Designing a minibinder against a CarD family regulator

Let's begin with a tryptophan. Its broad indole ring sits on a helix of our target, a CarD family transcriptional regulator from Eubacteriales, in a site that mixes aromatic and aliphatic side chains with positively charged ones.

Here is the target: MFHIGDQIVHPLHGAGVIEDIVERTIDGTPAQYYALRPAFGDTQLFIPVDSCEKLGIRPVCSRAQAEAFLHKLDDVARSEDKGWNQRYRENMLHIRSGDLLEVAQVVKNLAERDRERGLSTGEKKMLASAKQILASELAFSLGISPEEAGNLIRQRLCI

And here is our starting design, a 68-residue minibinder: GVKEVYEILEEGAKTDLLVLNLLNAMKENDIEPEDPPWSDQEIKFFLKFYGEFLGVSEEMIQKLIDAV

The two are predicted to dock like this:
């Protein structure tokens, strides 16, 4: 159970702050939602209170975990040569996992592919989203700005 | 086409916040109603993956995909 003011991570939208708990009735069935303010963007995201575990919603990692993650970024593997559908599916599964190193894998793979071959519009948006997911969580966990977090990620992944 | 997808999303978002999340995700990803820079196949994959992960019903996701 999360509370207003809690810093949490959504696997697709990154880290943000719970601003409110709202209720909506769908077909006569009431449901409660956390209203999350992502660190990036102006649009609230609504998360069903009863679905947090299923959706992979978690608290932001500790400072120690963020620092350990930064040290591991040097070991992130290069991309594999596959078709678009398979690459997109695999990258989305990495992001959905909520594991920082798996998301960093997506960032490395897509950034290197963009440099070498270019990305589709969908891939460019996925790369931007993966960067925002990492930067937003690091910003909260390390107490730095999202811009500083993005710079650290770029430096450590050599992108 | 994508205009019809938006009409369905906008109507559903009036009462379903999960559909609102998907509508906003479409806008944030520049899947525009006219001449989107995404291929139809990419849009269908987006609707399926984002819709499922955001918790939108399978029925709604299929309706949206069929409208592409």

Every structure and binding outcome here is a computer prediction, not a measurement.

At the start, the binder's second helix lies against target strands carrying Tyr33 and Phe46. Its third helix runs from target Trp84 toward Met92 and Arg96, and the loop between these helices meets target Thr121 and Lys125. Each candidate is made from the best design so far and compared with it.

1. The candidate p.Phe45Tyr/p.Phe49Asp is predicted to strengthen binding greatly. On the binder's third helix, Tyr45 keeps the old ring's contacts with target Trp84 and Asn85 and adds Tyr88. Binder Phe49 lay against target Arg89 and Met92; aspartate keeps Met92, hydrogen-bonds to Tyr88 and forms a salt bridge with Arg96. Binder Glu42 also gains a hydrogen bond to the backbone of target Gly122. An acid plausibly suits this basic patch, though we cannot divide the credit. We carry both mutations forward.

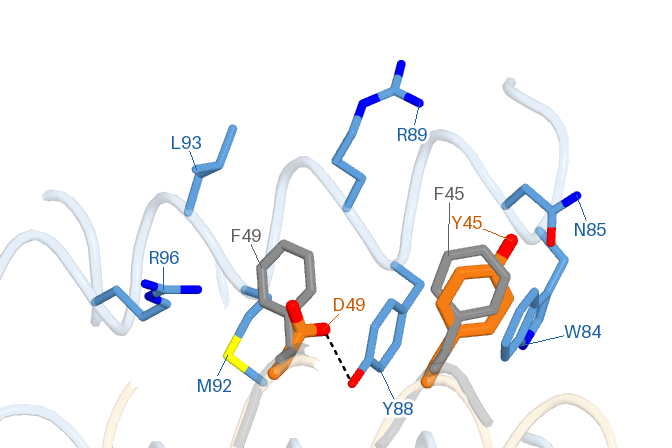
Here is p.Phe45Tyr/p.Phe49Asp, with old side chains gray, new ones orange, and target residues, including Trp84, Tyr88 and Arg96, blue. Throughout, dashed lines are the polar contacts of just the one model drawn; some don't hold up in repeat predictions, and the text doesn't count them.

2. With p.Leu17Phe/p.Tyr45Met, binding is predicted to weaken sharply. On the second helix, Phe17 keeps leucine's contacts with target Arg24, Tyr33 and Phe46 and adds Val22, but binder Leu18 loses Tyr33. Met45 gives up target Asn85, and binder Asp49 loses its hydrogen bond to Tyr88. Crowding at 17 or the missing ring at 45 could be responsible.

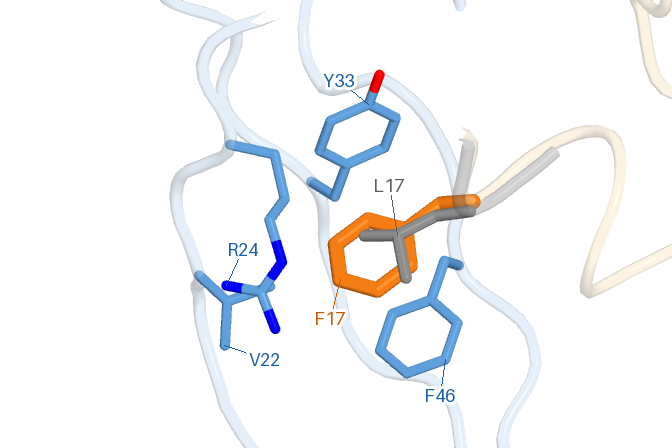
The mutation p.Leu17Phe appears beside target Val22, Arg24, Tyr33 and Phe46.

3. The pair p.Tyr45Leu/p.Phe53Trp is predicted to weaken binding greatly. Leu45 still touches target Trp84 and Tyr88, but its Asn85 contact goes, as does the bond from binder Asp49 to Tyr88. Farther along the third helix, Trp53 meets the same target residues as phenylalanine: His10, Pro11, Leu12, Leu55 and Arg96. The visible losses point toward position 45, although the larger ring at 53 may also cost something.

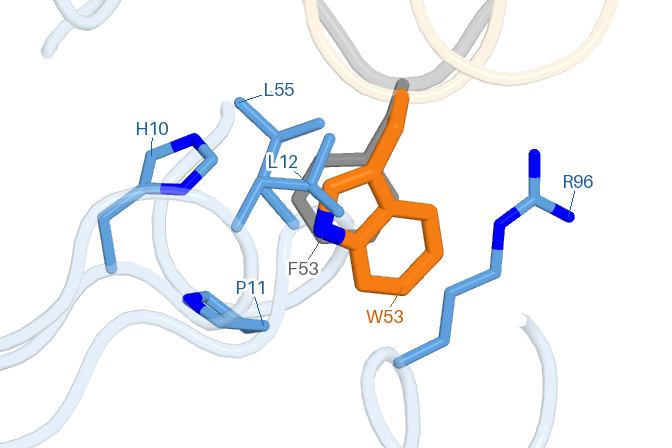
Target His10, Pro11, Leu12 and Arg96 surround p.Phe53Trp.

4. For p.Leu17Asp/p.Tyr45Gln, the prediction is much weaker binding. The binder cannot be placed reliably, so we reason from the old contacts. Its Leu17 lay against target Tyr33 and Phe46, and its Tyr45 against Trp84 and Tyr88. Smaller, polar replacements probably cover these aromatic surfaces poorly.

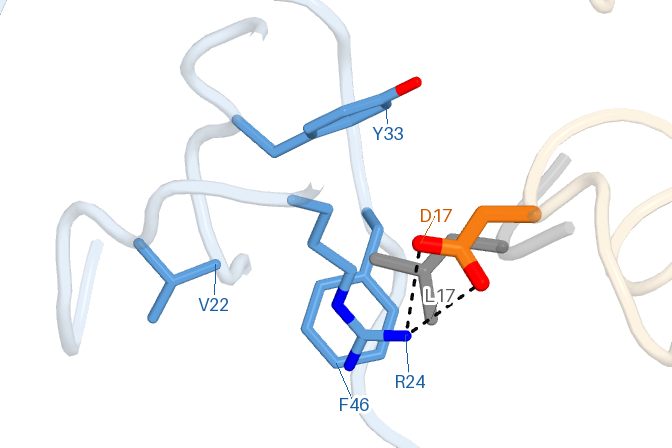
We see p.Leu17Asp with target Arg24, Tyr33 and Phe46.

5. Combining p.Leu18Trp/p.Glu42Tyr is predicted to weaken binding severely. No trustworthy arrangement of the complex emerges. Previously, binder Leu18 touched target Tyr33 and Pro48, while Glu42, on the third helix, rested against target Trp84 and hydrogen-bonded to Ser120 and the Gly122 backbone. Either bulky ring might be hard to accommodate.

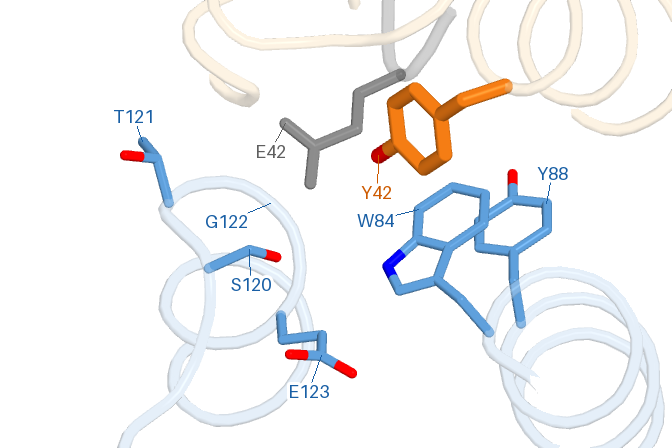
This view shows p.Glu42Tyr near target Trp84, Ser120 and Gly122.

6. The candidate p.Pro37Gly/p.Gly55Leu is predicted to strengthen binding. Both positions lie in binder loops. Gly37 loses proline's packing against target Thr121 but keeps the backbone hydrogen bond to it. Position 55, formerly without a lasting contact, now reaches Pro48 and the target's own Leu55. This hydrophobic patch may outweigh the losses, which include binder Tyr45's contact with Asn85, but neither mutation is tested alone. Both join the best design so far.

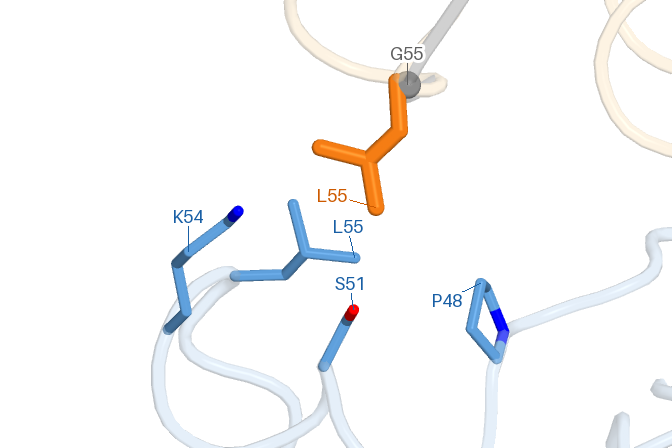
Target Pro48, Ser51, Lys54 and Leu55 are drawn around p.Gly55Leu.

7. We expect p.Asn21Leu/p.Phe53Glu to weaken binding greatly. The modelled placement is too uncertain to read. Asn21, on the second helix, had hydrogen-bonded to the backbone of target Phe46, which a leucine side chain cannot do. Glu53 puts a charge where a ring had covered target Pro11 and Leu12. Either could hurt, even with target Arg96 nearby.

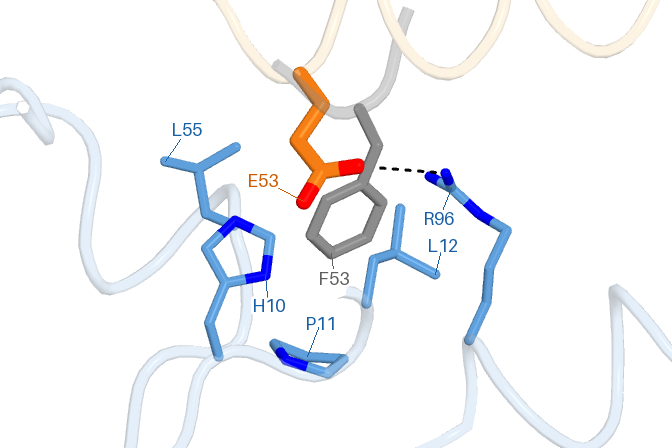
Here p.Phe53Glu is shown with target Pro11, Leu12 and Arg96.

8. With p.Asp30Asn/p.Glu52Leu, predicted binding weakens sharply. In the binder's loop, Asn30 still touches target Lys125, but a hydrogen bond replaces the salt bridge. On the third helix, Leu52 loses glutamate's salt bridge to target Arg96 and finds no stable partner. Each mutation removes a negative charge facing a positive one, suggesting that charge pairing matters.

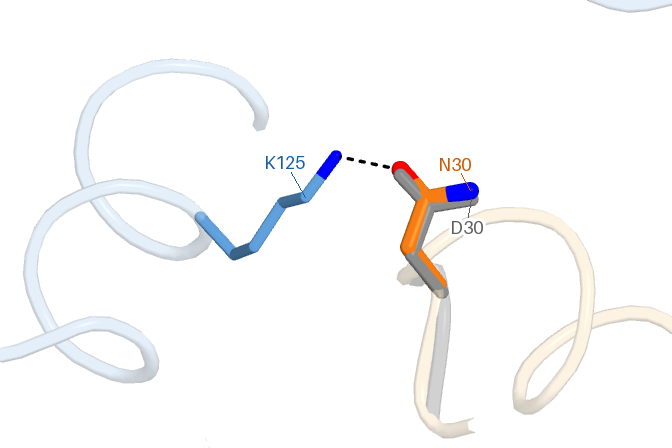
The mutation p.Asp30Asn is drawn beside target Lys125.

9. The pair p.Glu28Tyr/p.Asp30Pro is predicted to weaken binding greatly. We have no dependable complex to inspect. Glu28, on the second helix, had hydrogen-bonded to target Thr43, and binder Asp30 had paired with Lys125. Proline removes that charge and may distort the loop, though tyrosine could share the blame.

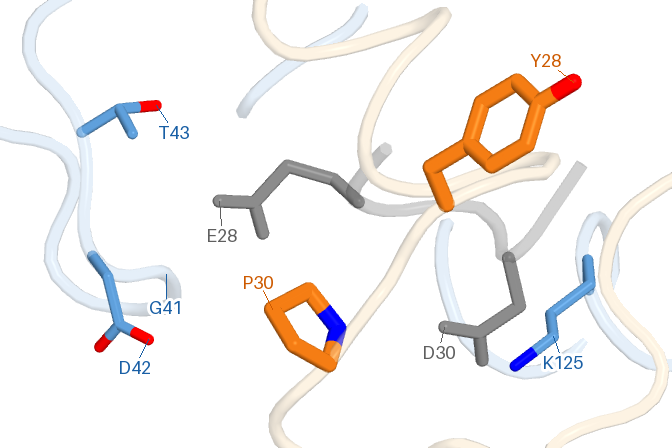
Laid onto the earlier design's pose, p.Glu28Tyr/p.Asp30Pro appears with target Thr43 and Lys125.

10. For p.Leu18Val/p.Glu42Ala, computed binding weakens by a wide margin. The shorter Val18 keeps target Pro48 but loses Tyr33, and Ala42 retains none of glutamate's contacts. Elsewhere, binder Glu28, Trp38 and Asp49 lose their links to target Thr43, Lys125 and Tyr88, respectively. Trimming these side chains seems to loosen the wider interface.

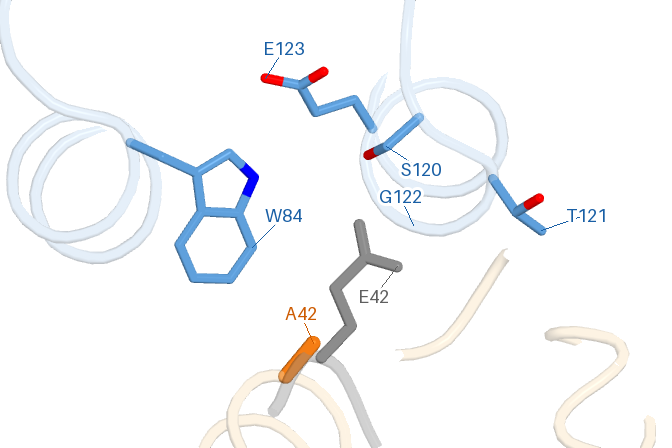
We see p.Glu42Ala alongside target Trp84, Ser120 and Gly122.

11. The candidate p.Asn21Trp/p.Asn29Asp is predicted to weaken binding severely. Its position on the target is unresolved. On the binder's second helix, Asn29 only grazed target Lys125 and Ser129, whereas Asn21 sat against Leu45 and bonded to the Phe46 backbone. A large indole in place of that small amide is the likelier culprit, but this pair cannot prove it.

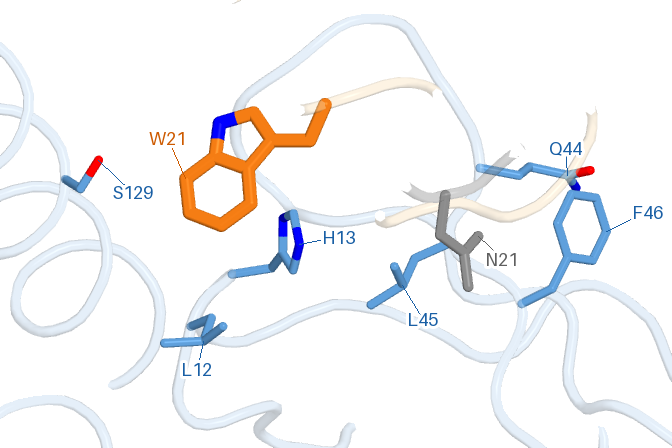
Overlaid on the earlier design's pose, p.Asn21Trp is shown near target Gln44, Leu45 and Phe46.

12. On its own, p.Glu42Thr is predicted to weaken binding greatly. Threonine touches target Trp84 and Tyr88 but lacks glutamate's hydrogen bonds to Ser120 and Gly122. Binder Gly37 loses target Thr121, Trp38 loses Lys125, and Tyr45 trades Trp84 for Asn85. This single mutation suggests that glutamate's reach and carboxylate help hold the neighbouring contacts together.

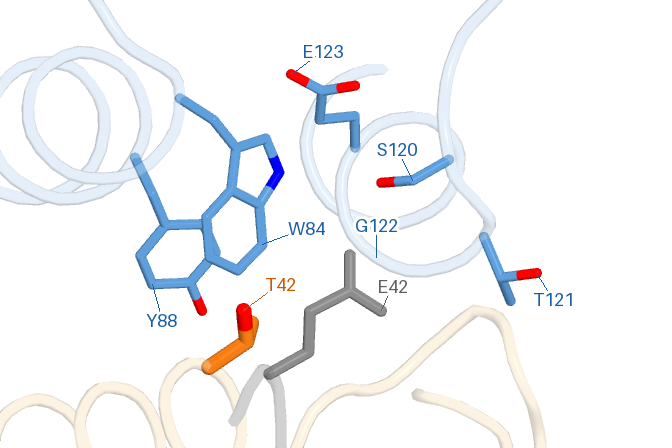
Target Trp84, Tyr88, Ser120 and Gly122 frame p.Glu42Thr.

13. With p.Glu42Ile, binding is predicted to weaken steeply. No convincing placement is found. Isoleucine branches near the backbone, like threonine, and its side chain cannot hydrogen-bond to target Ser120 or Gly122. Hydrophobicity beside target Trp84 is apparently not enough.

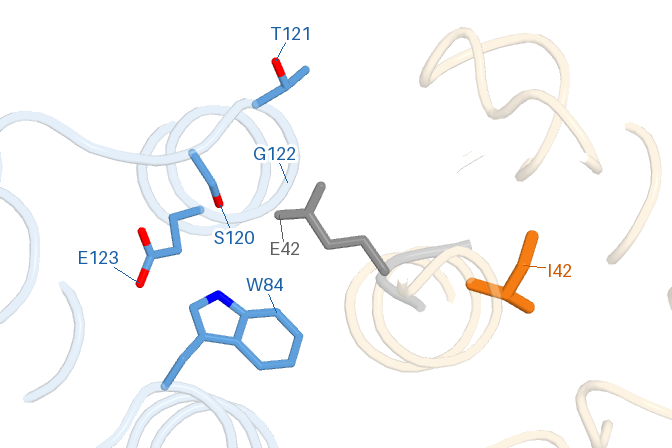
Here p.Glu42Ile is superimposed on the earlier design's pose, beside target Trp84, Ser120 and Gly122.

14. Together, p.Asp30Asn/p.Leu55Tyr are predicted to weaken binding greatly. Asn30 stays against target Lys125 without the salt bridge. Binder Tyr55 keeps target Leu55 but exchanges Pro48 for Lys54, and binder Asp49 loses its bond to Tyr88. Every replacement of Asp30 so far accompanies a large predicted loss, though always alongside another mutation.

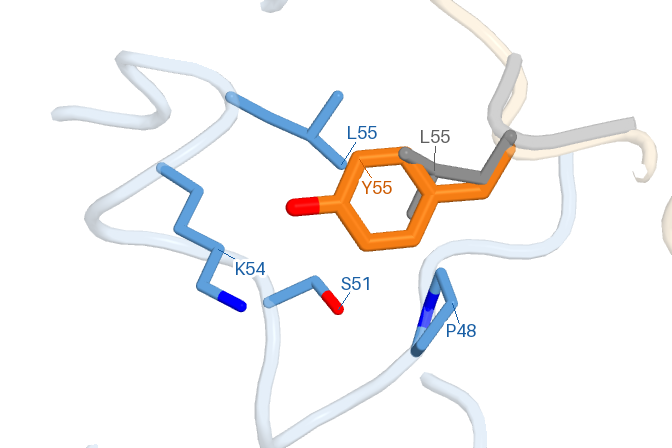
The binder mutation p.Leu55Tyr appears with target Pro48, Lys54 and Leu55.

15. On its own, p.Phe53Met is predicted to strengthen binding. Methionine keeps target Pro11, Leu12 and Arg96, gives up the ring's packing against His10 and Leu55, and hydrogen-bonds to His10 through its backbone. Binder Tyr50 and Leu54 now reach target His13. A flexible side chain may let this end of the helix settle closer. Binder Asp49 loses its bond to Tyr88, so that bond appears dispensable. We keep Met53.

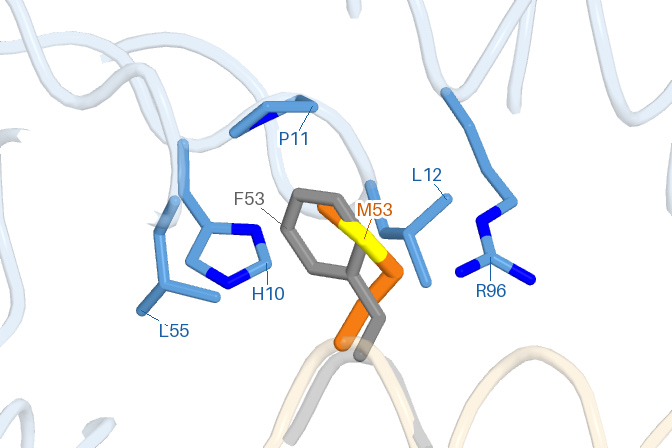
This view shows p.Phe53Met among target His10, Pro11, Leu12 and Arg96.

16. For p.Glu42Met, we predict weaker binding. Methionine touches target Trp84 and Gly122 but loses glutamate's hydrogen bonds. Binder Gly37 and Tyr45 also lose hydrogen bonds to target Thr121 and Asn85, and Tyr50 leaves His13. The penalty is milder than for threonine or isoleucine, although the parent design differs; perhaps a long, unbranched chain mimics glutamate's shape without supplying its chemistry.

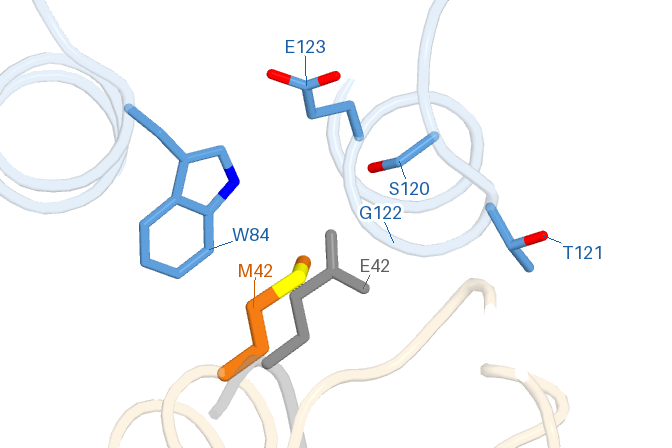
Target Trp84, Ser120 and Gly122 are drawn around p.Glu42Met.

The best design overall is candidate 15, carrying p.Pro37Gly/p.Phe45Tyr/p.Phe49Asp/p.Phe53Met/p.Gly55Leu. Its interface is modelled with confidence, and it is predicted to bind far more strongly than the start.

Here is its sequence: GVKEVYEILEEGAKTDLLVLNLLNAMKENDIEPEDPGWSDQEIKYFLKDYGEMLLVSEEMIQKLIDAV

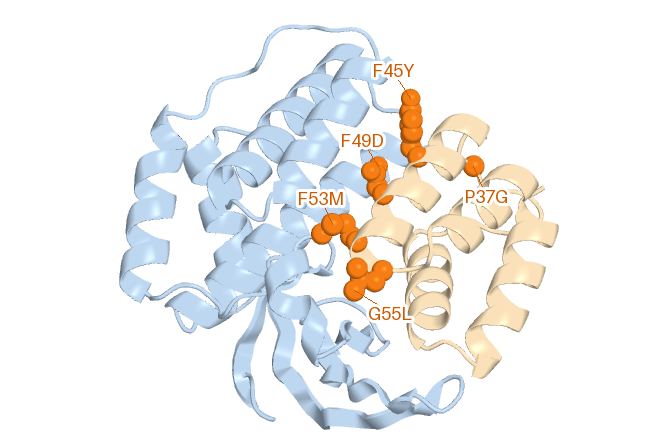
The whole final complex shows the target in pale blue and the binder in pale orange, with side chains that differ from the start as orange spheres.

So what does this target want? Most clearly, the predictions favor glutamate at binder position 42, lying against target Trp84 and bonding to Ser120 and Gly122. They also favor methionine over phenylalanine at 53, beside target Pro11 and Leu12. Single mutations support both choices.

The remaining preferences come from paired mutations and are less certain. The predictions favor acids at binder position 30, facing target Lys125, at 49, facing Arg89 and Arg96, and at 52, facing Arg96. They favor tyrosine at 45 against target Trp84 and Tyr88, leucines at 17, 18 and 55 for the surface around target Tyr33, Phe46 and Pro48, and a small amide at 21 for the Phe46 backbone. At 37, glycine suffices to keep the backbone bond to target Thr121.

On this computed evidence, avoid replacing Glu42, neutralizing the acids, removing the ring at 45, putting charge at 17 or 53, or adding bulky rings along the second helix.